# Designing a nanobody against CheD

The target is the chemoreceptor glutamine deamidase CheD from Cytophagales.

Target sequence: MRTHVLNIGEVKTDATPSIFTCFGLGSCIGLFVQDRATGISGGAHILLPEDVKANAKDGKCYNVKDALERLFMHFIRGGSTLDTLRAKFVGGANIITASGNVGEKNIRSVIDHLVAHRIFIAALDVGGSSSRTAHFHSCTSELRVRTAENNQYKIF

Starting nanobody, numbered sequentially along the chain: QVQLVESGGGSVQPGGSLRLSCVVSGYTSSIYAMGWFRQVPGKGLEWVSGIIPKLDYAYYADSVKGRFTISQDNAKNTVYLQMNSLKPEDTAMYYCAASTSGFRFYGDYDYWGKGTQVTVSS

Predicted structure:
Amino acid sequence: MRTHVLNIGEVKTDATPSIFTCFGLGSCIGLFVQDRATGISGGAHILLPEDVKANAKDGKCYNVKDALERLFMHFIRGGSTLDTLRAKFVGGANIITASGNVGEKNIRSVIDHLVAHRIFIAALDVGGSSSRTAHFHSCTSELRVRTAENNQYKIF
Amino acid sequence: QVQLVESGGGSVQPGGSLRLSCVVSGYTSSIYAMGWFRQVPGKGLEWVSGIIPKLDYAYYADSVKGRFTISQDNAKNTVYLQMNSLKPEDTAMYYCAASTSGFRFYGDYDYWGKGTQVTVSS
Repeated sequence: MRTHVLNIGEVKTDATPSIFTCFGLGSCIGLFVQDRATGISGGAHILLPEDVKANAKDGKCYNVKDALERLFMHFIRGGSTLDTLRAKFVGGANIITASGNVGEKNIRSVIDHLVAHRIFIAALDVGGSSSRTAHFHSCTSELRVRTAENNQYKIF
Repeated sequence: QVQLVESGGGSVQPGGSLRLSCVVSGYTSSIYAMGWFRQVPGKGLEWVSGIIPKLDYAYYADSVKGRFTISQDNAKNTVYLQMNSLKPEDTAMYYCAASTSGFRFYGDYDYWGKGTQVTVSS
């Protein structure tokens, strides 16, 4: 089984059984998308909301808009349509109560884009004050999430 | 299971206001989304508004944005649709819906109420 670790700004897809992993999700979002009709799955590790300019000279997708466009491009090129996609996402915690509310803005931005594209939202585990680690298992469609304070995984 | 009961429908003149209520019972902590839909006889369902209760995020169809407000009262397990500046084309049967297994705001809801009639007559 192939494992894809998604660093900040990375987007990866795979048409074979895979595990997509995001470590250390504070205010960041781990977004996982699957098309059961084509067998393609993918994920993104998103740092910034859509309204923050991301100049990705390194080819990475740091904001929600760029990450979703890259994901959708890969799915469409692999034979998918958006109406068969299912999304699960996790993160957006408020670790620091400083101004900006980056975690909340990230959550809102992900939801706004998924709604705009009529993507089915299959599960979400967002907000709160705890950092998360997430593993999406494409074979089972399970999103497994643990916090930094607790090694017990919750399944979504 | 989740059960939904709407109320607050009725007749009103154009420009008037109504507030619909949807009382929710059952496994309310497992609800991902709540929504309002409407149906004119002989037409399909039209999505009106939705909310993600855990986040208090509200979404609206373009046809009602600025006139309708969806809100919630967690203490009463109730979702509201405040309808202002009503027009004859808002006349429809209004349904409350909820989902525990995923959603699109525009459809794919698991649980539905029986509906409440709204009539806007000139």

Every structure and every effect on binding described here is a computer prediction, not a measurement.

## CDR3 and CDR2

Q: What happens when the binder's CDR3 takes serine 99 to alanine and serine 101 to lysine?

A: The pair is predicted to be helpful and becomes the running best. Position 99 has no stable target contact either way, and Lys101 only grazes the target's Phe120, as serine did. The contacts do not explain the gain.

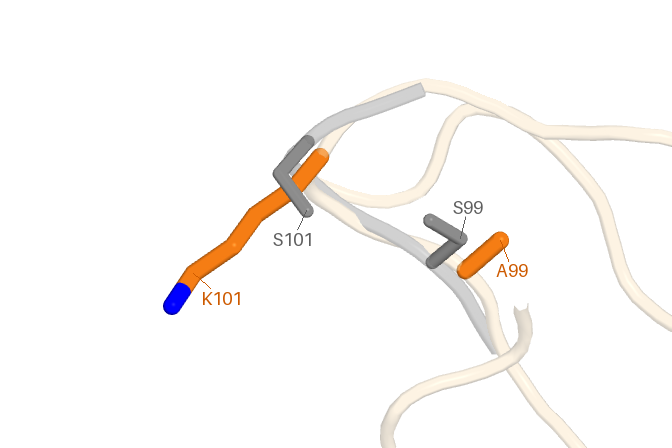
Serine 99 to alanine and serine 101 to lysine, with old side chains gray and new ones orange; target residues, blue elsewhere, are too distant to appear. In every panel, a dashed line is a polar contact in that particular model; some don't hold up in repeat predictions, and the text doesn't count them.

Q: How about tyrosine 57 to glutamine in CDR2, with arginine 104 to tryptophan and tyrosine 106 to aspartate in CDR3?

A: This step scores far below the running best. Gln57 gives up packing against the target's Ile107 and Ile111 but hydrogen-bonds to Asp112. Trp104 keeps arginine's contacts, and Asp106 forms a salt bridge with the target's Arg118. New polar bonds evidently do not guarantee a better design.

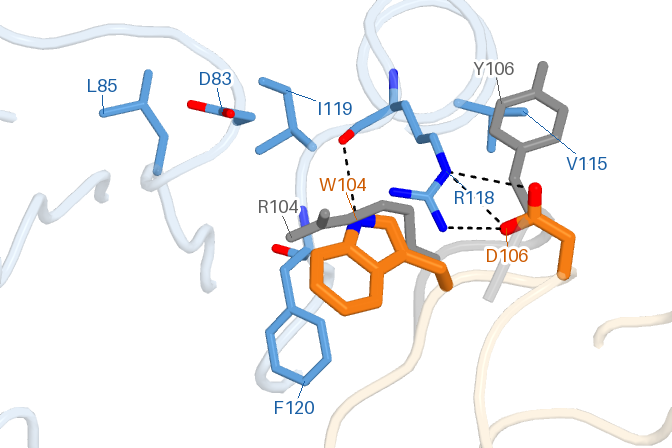
Arginine 104 to tryptophan and tyrosine 106 to aspartate, near target Asp83, Arg118 and Phe120.

Q: What about tyrosine 57 to isoleucine and alanine 58 to threonine in CDR2, plus phenylalanine 105 to isoleucine in CDR3?

A: The design ranks higher, and all three are carried forward. Ile57 keeps only Arg108 among its target partners, and Thr58 merely brushes that residue. Ile105 replaces the ring against the target's Val115, which the binder's Tyr106 now also reaches. Compact hydrophobic side chains may fit this helix better, though no substitution is isolated.

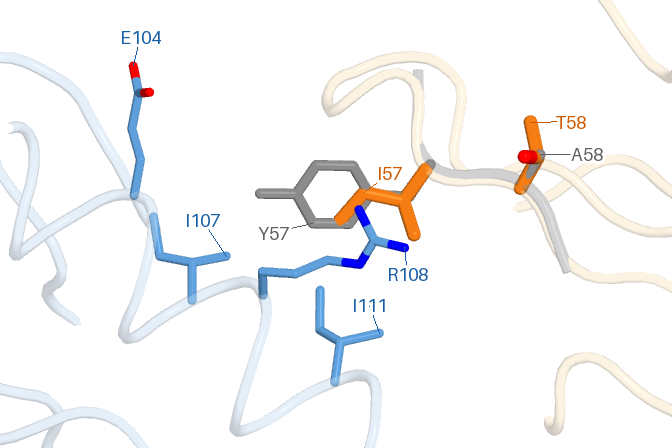
Tyrosine 57 to isoleucine and alanine 58 to threonine, near target Ile107, Arg108 and Ile111.

Q: Can CDR3 take glycine 102 to leucine, arginine 104 to asparagine and tyrosine 106 to leucine?

A: The set is predicted to be very damaging, and no reliable pose emerges. In the running best, Arg104 hydrogen-bonds to the backbone of the target's Asp83 and Arg118 and lies along Arg118, Ile119 and Phe120. Asparagine is probably too short for this, although the other substitutions may contribute.

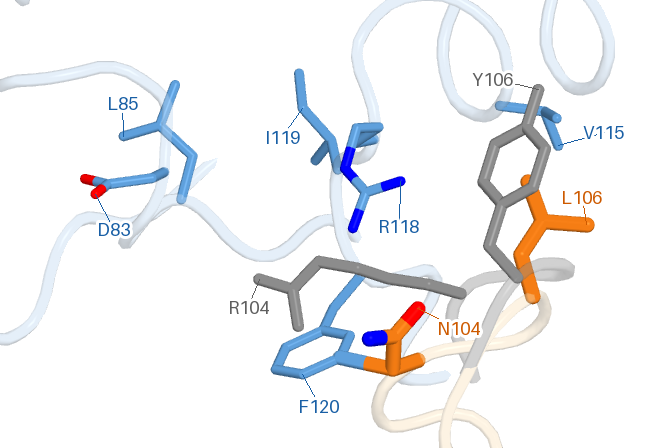
Arginine 104 to asparagine and tyrosine 106 to leucine, near target Asp83, Val115 and Arg118.

Q: What follows from lysine 54 to leucine in CDR2 and glycine 102 to tyrosine in CDR3?

A: Predicted affinity is much lower, and the binder cannot be placed with confidence. Lys54 only skimmed the target's Val126, while Gly102 sat lightly against Phe120, Ile121 and Ala122. A ring may not fit there, or the loop may need glycine's flexibility.

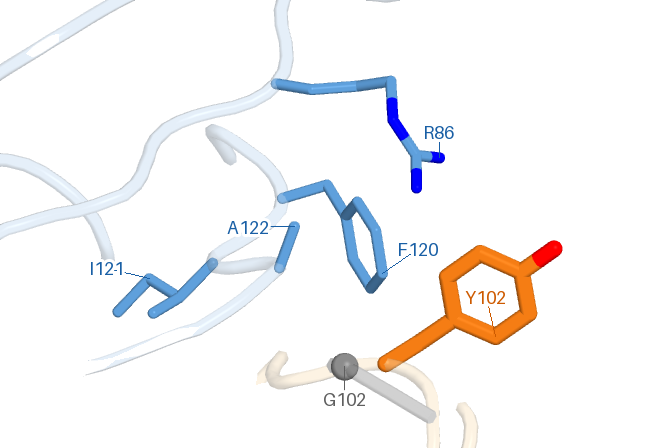
Glycine 102 to tyrosine, beside target Phe120, Ile121 and Ala122.

Q: Suppose two CDR3 positions revert, lysine 101 to serine and isoleucine 105 to phenylalanine?

A: The variant ranks far lower. Position 101 still grazes the target's Phe120 and position 105 still rests on Val115, so the contacts offer no explanation. At least one of the two earlier substitutions appears to matter.

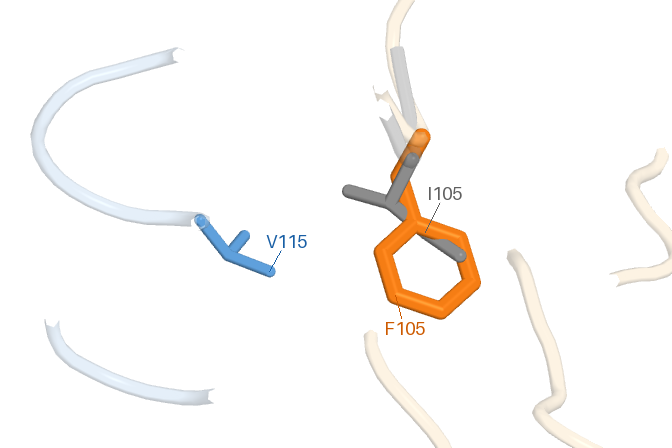
Isoleucine 105 to phenylalanine, beside target Val115.

## CDR1 and the other loops

Q: What comes of tyrosine 32 to arginine in CDR1, tyrosine 59 to serine in CDR2 and phenylalanine 103 to valine in CDR3?

A: Together they are predicted to be very harmful, leaving no trustworthy pose. Tyr32 lay against the target's Ala123 and Leu124. Tyr59 covered Ile111 and Val115 and hydrogen-bonded to Asp112, while Phe103 packed against Ile121 and paired with its backbone. Valine could keep that backbone bond, so lost aromatic packing is a plausible cause.

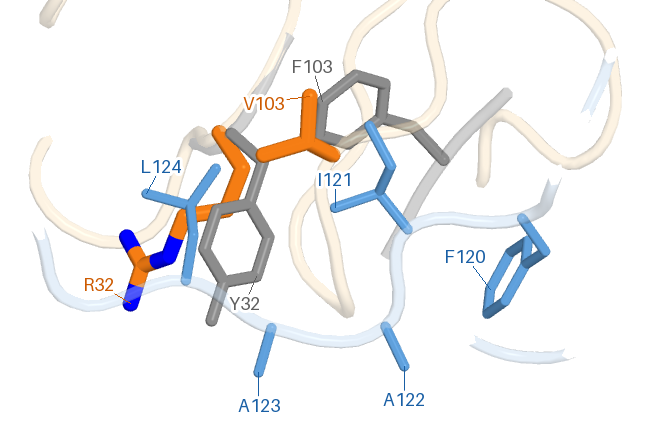
Tyrosine 32 to arginine and phenylalanine 103 to valine, laid onto the earlier design's pose near target Ile121, Ala123 and Leu124.

Q: And alanine 33 to valine in CDR1, lysine 54 to serine in CDR2 and glycine 107 to serine in CDR3?

A: This step scores above the running best and replaces it. None of the new residues touches the target steadily, and the binder's Tyr59 even loses its packing with Ile111. The benefit may come through loop shape, but the contacts cannot tell us.

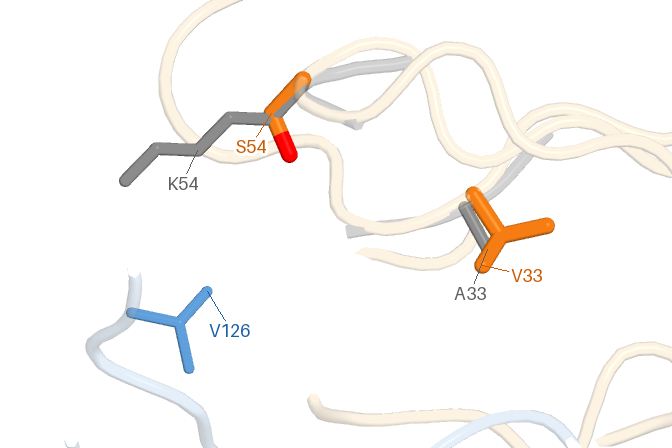
Lysine 54 to serine and alanine 33 to valine, with target Val126.

Q: How does the binder fare with tyrosine 32 to aspartate in CDR1 and aspartate 108 to serine in CDR3?

A: It ranks much lower. Position 32 loses its light touch on the target's Ala122 to Leu124, and position 108 leaves Phe120. The unchanged Arg104 also loses its bond to the target's Asp83 and its packing with Arg118 and Ile119, suggesting that one of the replaced residues helps position it.

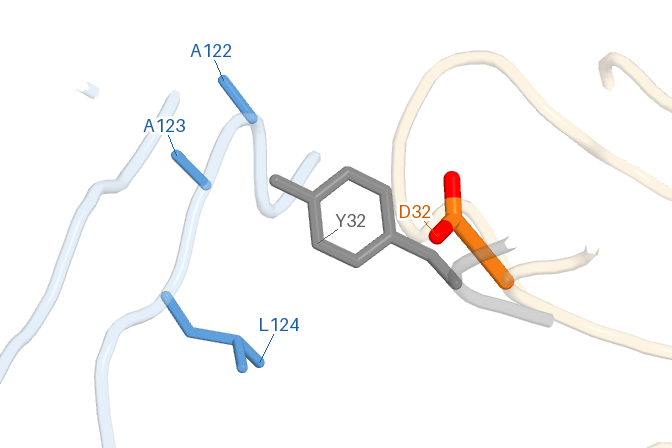
Tyrosine 32 to aspartate, near target Ala122, Ala123 and Leu124.

## Back to CDR2 and CDR3

Q: What about leucine 55 to phenylalanine and tyrosine 59 to phenylalanine in CDR2, with tyrosine 106 to histidine in CDR3?

A: The combination is predicted to be harmful. Phe55 keeps leucine's contacts with the target's Ile107 and Val126. Phe59, lacking a hydroxyl, loses the bond to Asp112, and His106 gains a bond to Arg118 but leaves Val115. Either loss could account for the drop.

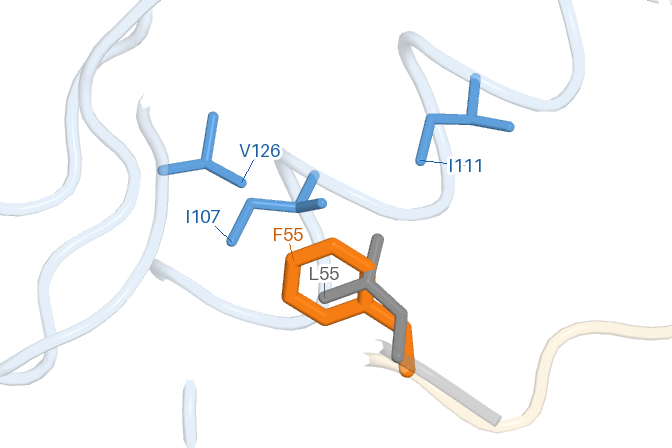
Leucine 55 to phenylalanine, near target Ile107, Ile111 and Val126.

Q: What results from leucine 55 to tryptophan in CDR2, with arginine 104 to isoleucine and aspartate 108 to leucine in CDR3?

A: Predicted affinity is far lower, with no dependable pose. Isoleucine's side chain cannot make arginine's hydrogen bonds to the target backbone. Tryptophan may also crowd the target's Ile107 and Val126, and leucine removes a charge beside Phe120.

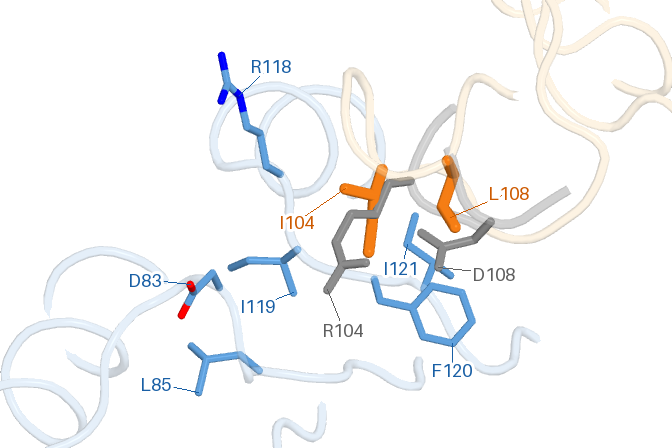
Arginine 104 to isoleucine and aspartate 108 to leucine, near target Asp83, Arg118 and Phe120.

Q: What happens with proline 53 to threonine in CDR2 and tyrosine 109 to alanine in CDR3?

A: The pair scores far below the running best. Neither position holds a steady target contact before or after. Proline's rigidity or tyrosine's bulk may support the loops from within.

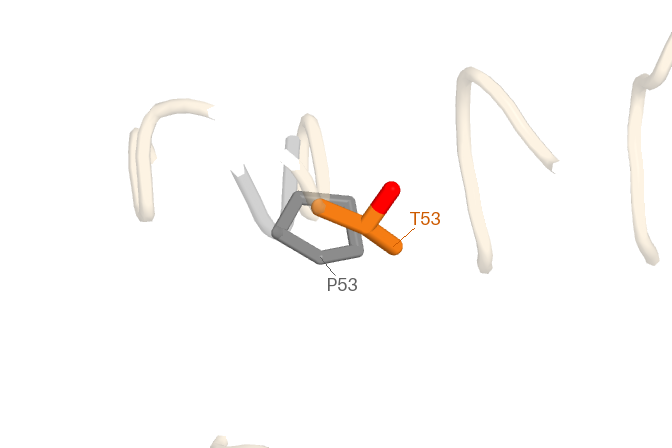
Proline 53 to threonine, with no target residue near enough to draw.

Q: Can CDR3 take isoleucine 105 to phenylalanine together with tyrosine 106 to asparagine?

A: This step is predicted to be very damaging. Phe105 still meets the target's Val115, but Asn106 leaves it and scarcely reaches Arg118. The binder's Tyr59 also shifts from Val115 to Ile111. Poorer cover of Val115 may be the cost.

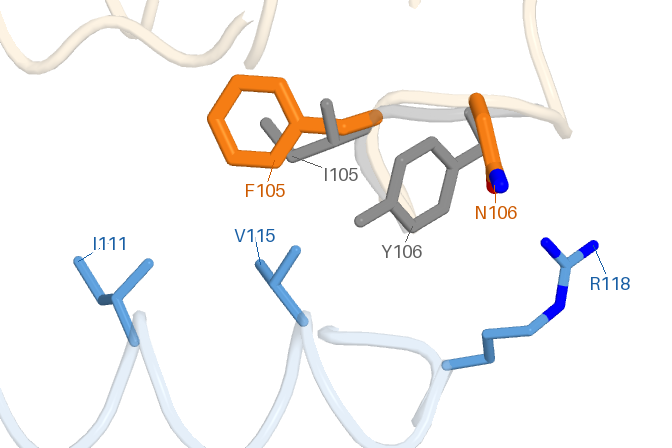
Isoleucine 105 to phenylalanine and tyrosine 106 to asparagine, near target Ile111, Val115 and Arg118.

Q: What about lysine 101 to glutamine, arginine 104 to phenylalanine and isoleucine 105 to threonine, all in CDR3?

A: The variant ranks far lower and finds no convincing pose. Phenylalanine's ring cannot supply Arg104's hydrogen bonds, and threonine puts a polar group where isoleucine met the target's Val115. Both changes could contribute, as could losing Lys101.

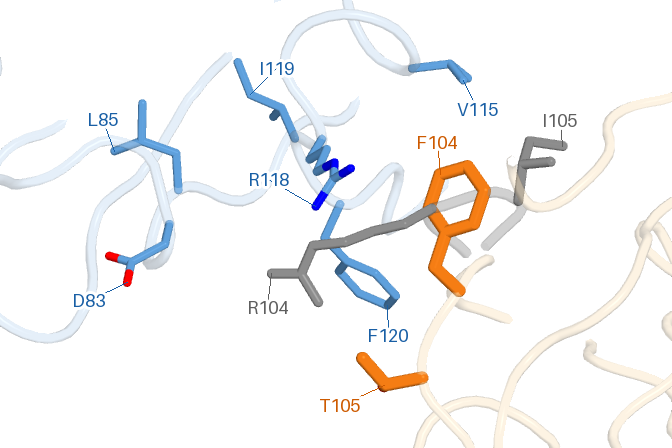
Arginine 104 to phenylalanine and isoleucine 105 to threonine, near target Val115, Arg118 and Phe120.

Q: How do glycine 102 to glutamate, isoleucine 105 to leucine and tyrosine 106 to phenylalanine fare in CDR3?

A: They are predicted to be very harmful, and the pose is uncertain. Leu105 and Phe106 are conservative replacements for residues facing the target's Val115 and Arg118. Suspicion therefore falls on Glu102, a charged side chain where there was none.

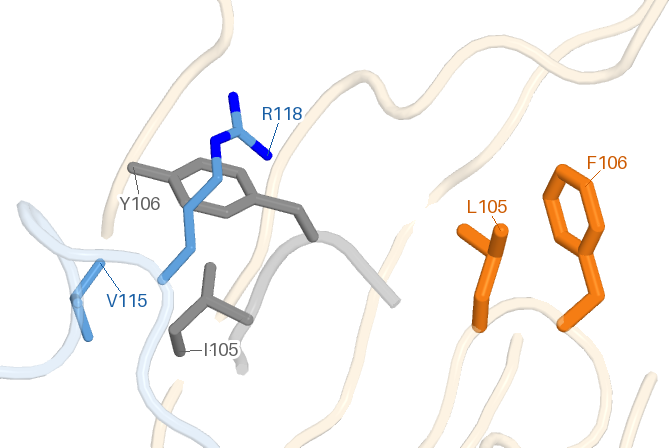
Isoleucine 105 to leucine and tyrosine 106 to phenylalanine, laid onto the earlier design's pose near target Val115 and Arg118.

Q: What follows from isoleucine 52 to arginine in CDR2, with glycine 102 to leucine and arginine 104 to asparagine in CDR3?

A: Predicted affinity is much lower, without a credible pose. Ile52 rested against the target's Ile111, an unlikely partner for a charge. The CDR3 pair also appeared in an earlier step that lost its pose, so Arg52 need not be responsible.

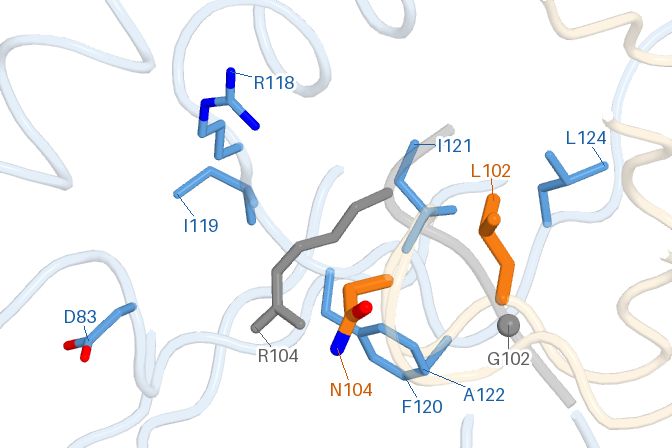
Glycine 102 to leucine and arginine 104 to asparagine, laid onto the earlier design's pose near target Asp83, Arg118 and Phe120.

## The whole interface

The overall best design carries Val33, Ser54, Ile57, Thr58, Ala99, Lys101, Ile105 and Ser107. It ranks far higher than the start, and its interface is predicted with confidence.

Final sequence: QVQLVESGGGSVQPGGSLRLSCVVSGYTSSIYVMGWFRQVPGKGLEWVSGIIPSLDITYYADSVKGRFTISQDNAKNTVYLQMNSLKPEDTAMYYCAAATKGFRIYSDYDYWGKGTQVTVSS

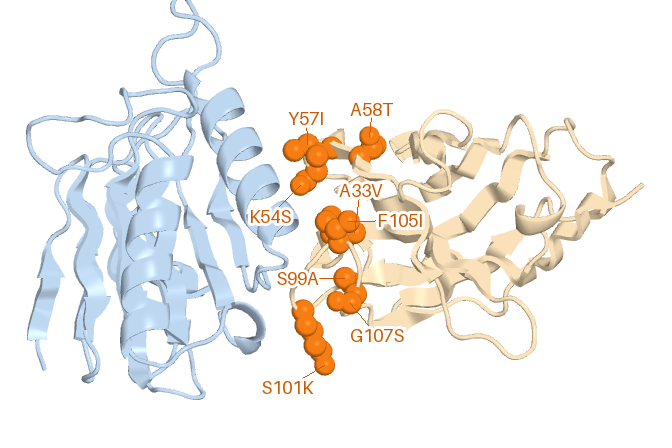
The final complex, with the target pale blue, the binder pale orange and side chains that differ from the start as orange spheres.

Because substitutions came in groups, each position's role is an inference. Along the target's helix, the predictions favor aliphatic binder side chains: Ile52 on Ile111, Leu55 on Ile107 and the nearby Val126, Ile57 on Arg108, and Ile105 on Val115. They also favor Tyr59, whose hydroxyl reaches Asp112, and Tyr106, whose ring spans Val115 and Arg118.

At the target's loop, they favor Phe103 pairing with the Ile121 backbone, Asp108 against Phe120, and the long, hydrogen-bonding Arg104 reaching the backbone of Asp83 and Arg118.

They argue against replacing the binder's Gly102, Arg104 or Tyr106, and against trading packing for new polar bonds. They also caution against changing Pro53 and Tyr109 together, although neither holds the target directly.